Design review: a nanobody against a resolvase N-terminal domain protein

This site asks a binder to cover greasy side chains while accommodating the charges around them. The target, a resolvase N-terminal domain protein from Bacillota, presents a largely helical surface where aromatic and aliphatic residues lie beside lysines, arginines and acids. All structures and binding changes described here came from computation, and none was observed in an experiment.

Target sequence: MPRRFQPIEQRAECHKRSVRKEWIEDLVVGETMKMVMDGKAIEAIVSMLMDLQDRDNVNVPLYEQQLREADTAISNLLNAIQQGILTRSTKERLEELEKRRDELENRLACEKLAKPKVSAEFMTFWLHRFRKLDVRQKSHRKMLIDTFINAIFLYDDKMVITFNYKEGTKTITFAELQEAISNKNGSDLDCLAAPS

Starting nanobody: QVQLQESGGGLVQAGGSLRLSCAASGTTVSTNTMGWYRQAPGKEREFVATIFDDGDTDYADSVKGRFTISRDNAKNTVYLQMNSLKPEDTAVYYCAVVRYIPGEIFGFDYYWGQGTQVTVSS

Residues are numbered sequentially along each chain, not by an antibody scheme. In the starting model, the binder's CDR2 lay against target F125, W126, R129 and K132, while CDR3 reached from target L49 to Y165. Each round made one mutation in the current lead, initially this starting design.

1. The first round changed Y to D at position 110 in CDR3, where the tyrosine only grazed target V118. The mutation was predicted to diminish binding and was dropped. No reliable pose emerged, so the cause is uncertain, although an acid may be a poor substitute for a ring beside a nonpolar residue.

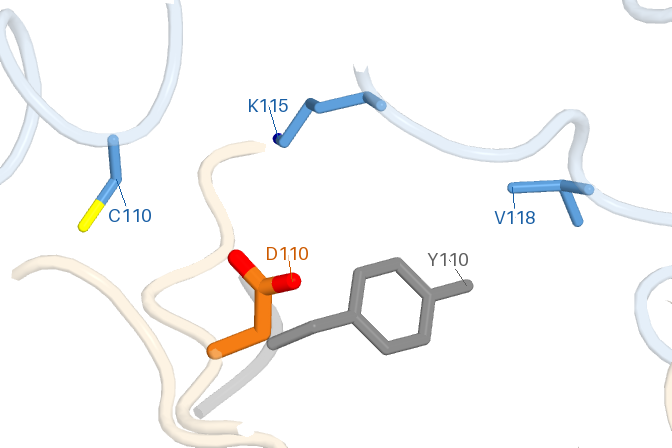
Y to D at position 110, overlaid on the earlier pose near target C110, K115 and V118, with the old side chain gray, the new one orange and target residues blue. Dashes in these pictures mark polar contacts in a single prediction; the description keeps to bonds found in a majority of the models.

2. Next came F to P at position 108 in CDR3. This phenylalanine rested against target V118, F122, M123 and W126, and its backbone hydrogen-bonded to target K115. Proline was predicted to diminish binding, leaving the starting design in place. The complex could not be modelled with confidence. Proline removes both the ring and the backbone NH while restricting the loop, and any of these could have mattered.

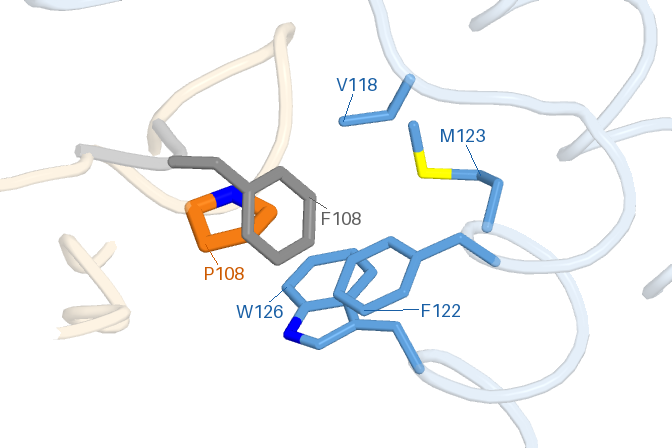
F to P at position 108, with target V118, F122, M123 and W126.

3. The CDR3 phenylalanine lying against target L49, L52 and Q53 was mutated, F to D at position 106. Predicted binding stayed about the same, and the mutation was not kept. The aspartate retained contact with L49 while the pose shifted and binder I105 reached target F148, which may have offset the missing ring.

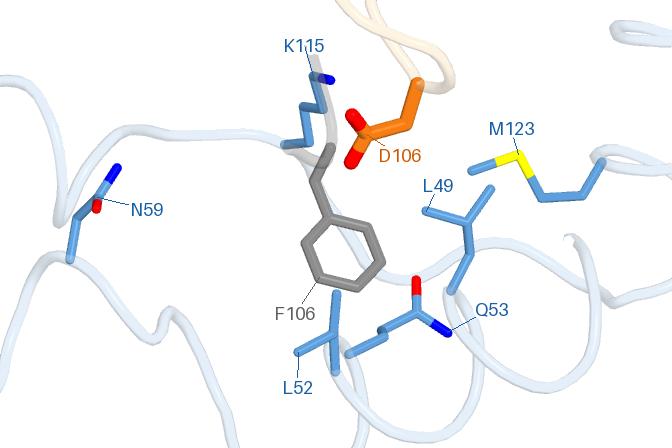
F to D at position 106, with target L49, L52 and Q53 among the nearby residues.

4. This round reversed a CDR3 charge, E to R at position 104. The glutamate had formed a salt bridge with target R107 and a backbone hydrogen bond to target Y165. The reversal was predicted to diminish binding and was discarded. With no trustworthy pose to inspect, a plausible inference is that it replaced attraction to R107 with repulsion.

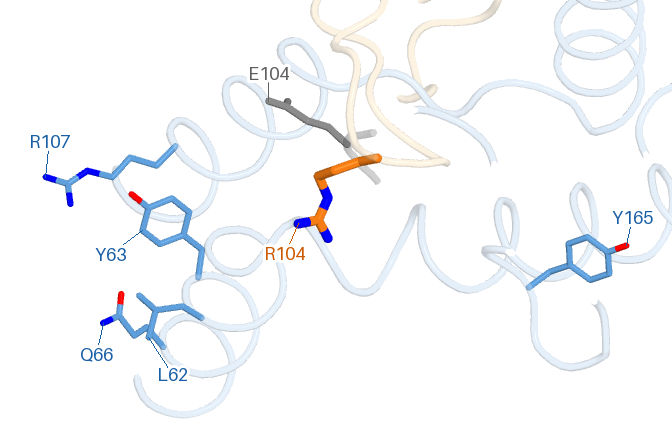
E to R at position 104, with target residues including R107 and Y165.

5. In CDR2, D to E at position 58 lengthened an acid that sat against target F125. The prediction showed little change in binding, so the current lead stood. Glutamate still touched F125. In a shifted pose, binder Y100 gained a hydrogen bond to target T147 and binder F106 met target W126, but binder F108 lost its bond to target K115. These changes may have roughly cancelled.

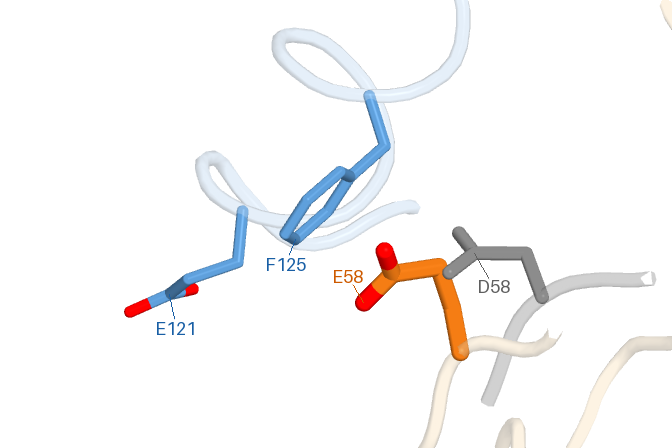
D to E at position 58, beside target E121 and F125.

6. The same aspartate against target F125 was then mutated another way, D to F at position 58. This was predicted to boost binding greatly, and the variant became the current lead. The ring contacted target E121, F122 and F125, probably suiting that aromatic patch far better than either acid had.

The pose also moved. Binder F52 reached target F122, binder Y100 hydrogen-bonded to target T147, and the backbone of binder I105 bonded to target W126. Binder D61 no longer sat near the like-charged target E121, while binder G103 lost its backbone bond to target D146. Some of the benefit may have come from this rearrangement.

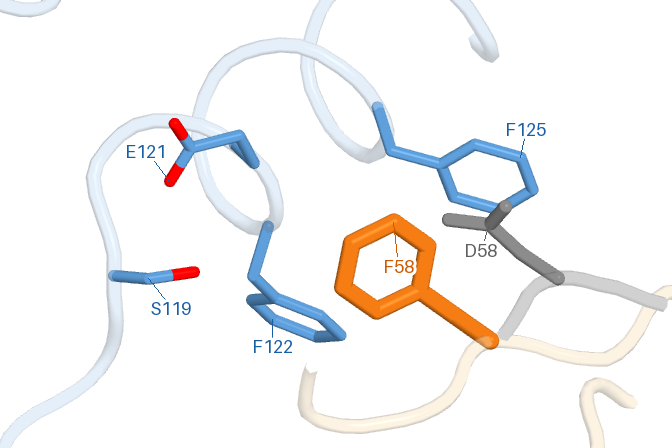
D to F at position 58, with target S119, E121, F122 and F125.

7. E to R at position 104 was tried again in the current lead, where the glutamate merely brushed target T147. This time predicted binding was essentially unchanged, and the mutation was set aside. Arginine made only glancing contact with target D146 and T147. Unlike in round 4, there was no salt bridge to R107 to break, which likely explains the different outcome.

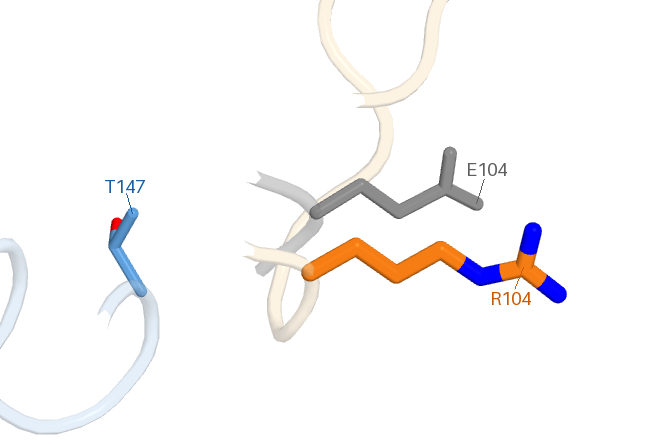
E to R at position 104, near target T147.

8. Y to F at position 100 removed the hydroxyl from a CDR3 residue that leaned on target W126 and hydrogen-bonded to target T147. Binding was predicted to hold steady, and tyrosine was retained. Phenylalanine kept W126 and added target F130, although binder I105 lost contact with target F148 and N164 and its bond to W126. The bond to T147 appeared replaceable by nonpolar contact.

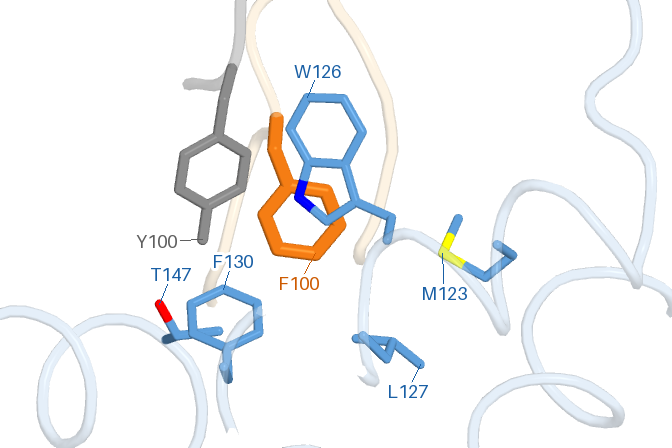
Y to F at position 100, with target M123, W126, L127, F130 and T147.

9. F to G at position 106 removed a ring that now lay among target L49, V118, F122, M123 and W126. The model predicted no appreciable change in binding, and the current lead was kept. Glycine scarcely reached M123, while binder T50 and F108 picked up contact with F122. That may have compensated, but the contacts do not fully explain why so large a deletion was tolerated.

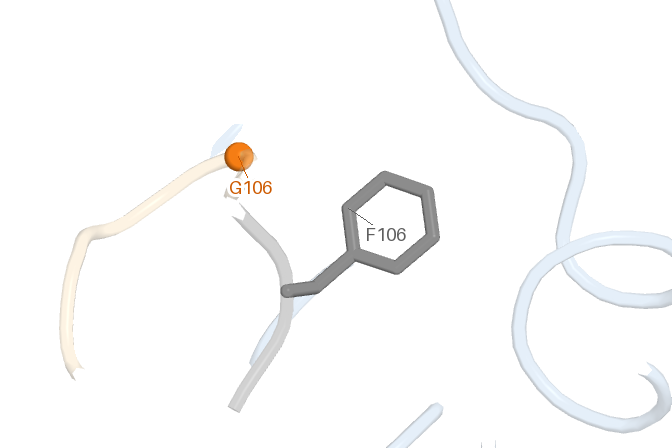
F to G at position 106, with the old binder overlaid on the new pose and no target residue close enough to draw.

10. In CDR2, T to L at position 50 enlarged a residue that only skimmed target F122. Predicted binding remained comparable, so threonine stayed. Leucine settled against F122, but binder F47 lost its own contact there, suggesting that one residue had simply taken over from another.

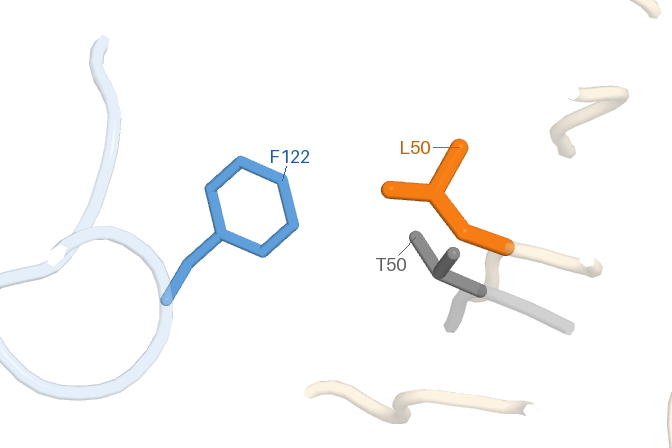
T to L at position 50, beside target F122.

11. The tyrosine now resting on target K115 and P116 was mutated, Y to H at position 110. This was predicted to leave binding much as it was and was not adopted. Histidine held on to P116 alone. Considered alongside round 1, this suggested that another ring was easier to accommodate than a small acid, though the two were tested in different poses.

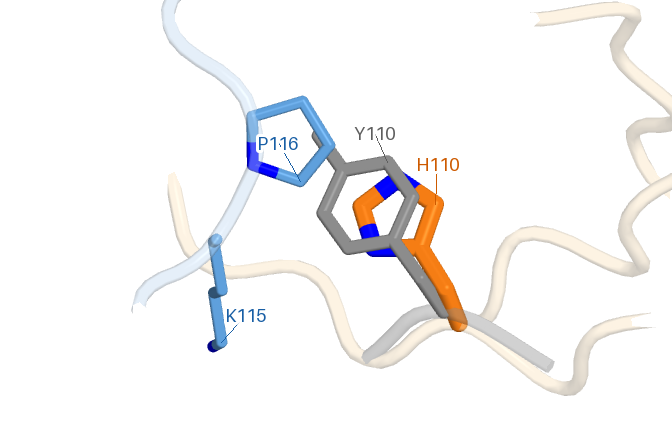
Y to H at position 110, with target K115 and P116.

12. Y to L at position 100 put an aliphatic side chain in place of the tyrosine that touched target W126 and bonded to target T147. The model predicted a boost in binding, and this variant became the current lead, carrying both F58 and L100. Leucine nestled against target M123, W126 and F130. As the pose shifted, binder T33 and V98 reached W126 and binder T50 met target F122. Because phenylalanine had brought no gain, leucine's smaller, branched shape probably mattered beyond the loss of the hydroxyl.

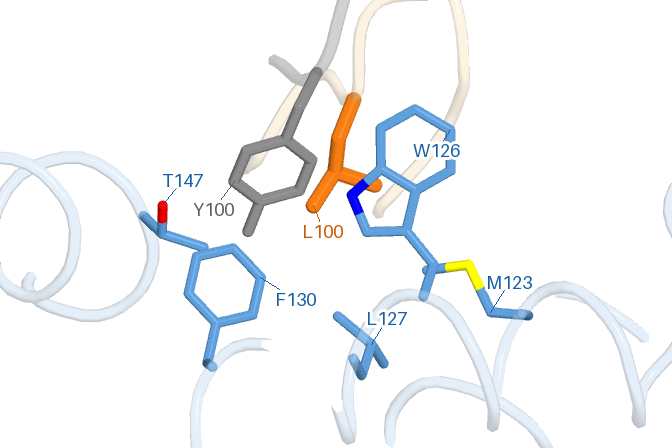
Y to L at position 100, with the old binder overlaid on the new pose near target M123, W126, L127, F130 and T147.

13. The next mutation was F to T at position 106, whose ring now sat among target I45, M123, T147, F148 and N164. It was predicted to diminish binding and was rejected. Threonine made no stable contact with the target, and binder D109 lost a salt bridge to target K115. The ring seemed to matter more in this pocket than in its earlier locations.

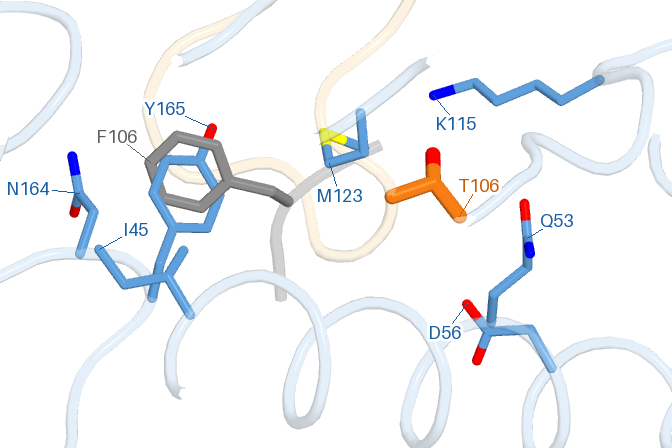
F to T at position 106, with target residues including I45, K115, M123 and N164.

14. F to S at position 106 replaced the same ring, again starting from its contacts with target I45, M123, T147, F148 and N164. Serine too was predicted to diminish binding, so phenylalanine remained. The new residue hardly reached target L49, and binder L100, P102 and I105 lost contact with target M123, T147 and M48, respectively. In this pose, the ring probably helped seat the surrounding loop.

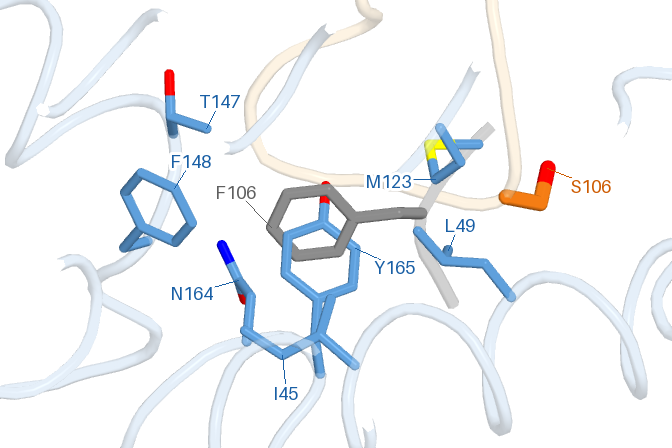
F to S at position 106, with target residues including I45, L49, M123, T147 and F148.

15. L to K at position 100 introduced a charge where leucine touched target M123, W126 and F130. Diminished binding was predicted, and leucine was kept. Lysine retained only W126, and the pose shifted, undoing the contacts that binder T33, T50 and V98 had gained in round 12. Its charged tip likely suited this nonpolar hollow poorly.

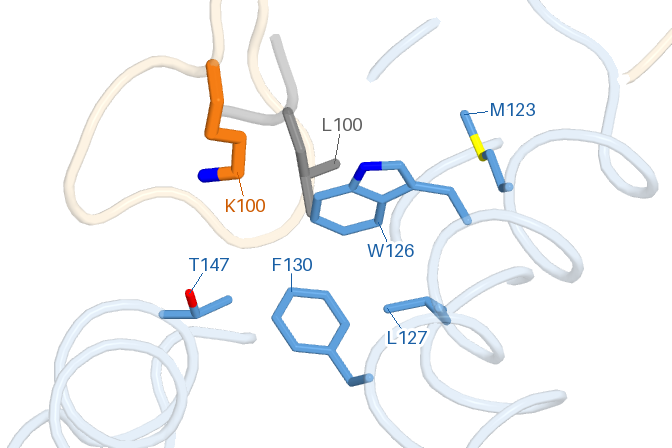
L to K at position 100, with target M123, W126, L127, F130 and T147.

16. F to L at position 58 exchanged the ring against target E121, F122 and F125 for a branched chain. This was predicted to diminish binding sharply and was not carried forward. Leucine touched the same residues, so its direct contacts alone do not explain the drop. Elsewhere, binder D56 lost its salt bridge to target R129, and binder V98 and L100 lost target W126 and M123, respectively. Binder D61 again approached E121, although binder K64 gained a salt bridge to it. The flat ring may have set an orientation that leucine could not maintain.

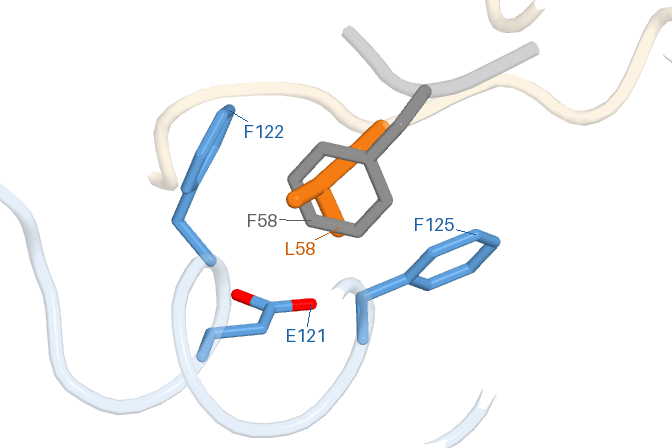
F to L at position 58, with target E121, F122 and F125.

The best design overall was the lead from round 12, combining D to F at position 58 with Y to L at position 100. It was predicted to bind far better than the starting nanobody, with a confidently modelled interface.

Final nanobody: QVQLQESGGGLVQAGGSLRLSCAASGTTVSTNTMGWYRQAPGKEREFVATIFDDGDTFYADSVKGRFTISRDNAKNTVYLQMNSLKPEDTAVYYCAVVRLIPGEIFGFDYYWGQGTQVTVSS

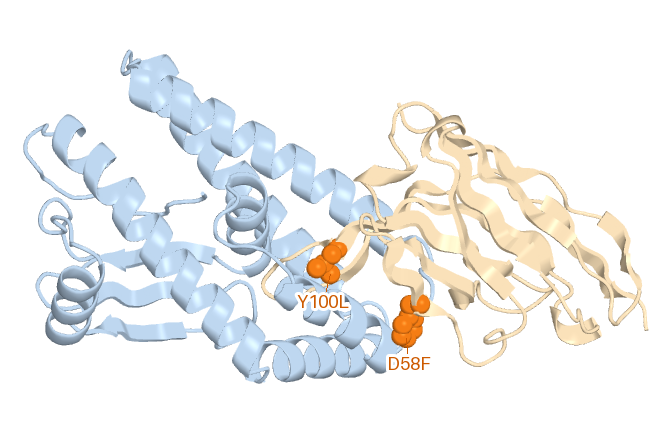
The whole final complex, with the target pale blue, the binder pale orange and the side chains that differ from the start shown as orange spheres.

The predictions favor a binder that covers the target's nonpolar stretch from F122 to F130 with well-fitting side chains. Binder position 58 favored an aromatic ring against target F122 and F125, whereas position 100 favored leucine against target M123, W126 and F130. In the final pose, binder F106 filled the pocket near target I45 and F148, and binder F108 lay against target V118 through W126. Around this core, binder D53, D54 and D56 paired with target R129, the latter two also with K132, and binder D109 paired with target K115, though these acids were never mutated.

The predictions argue against acids or leucine at binder position 58, lysine at 100, proline at 108, aspartate at 110, and small polar residues at 106 once its ring occupies that pocket. Positions 104 and 106 mattered in some poses and not in others, so their tolerance is worth rechecking whenever the binder shifts.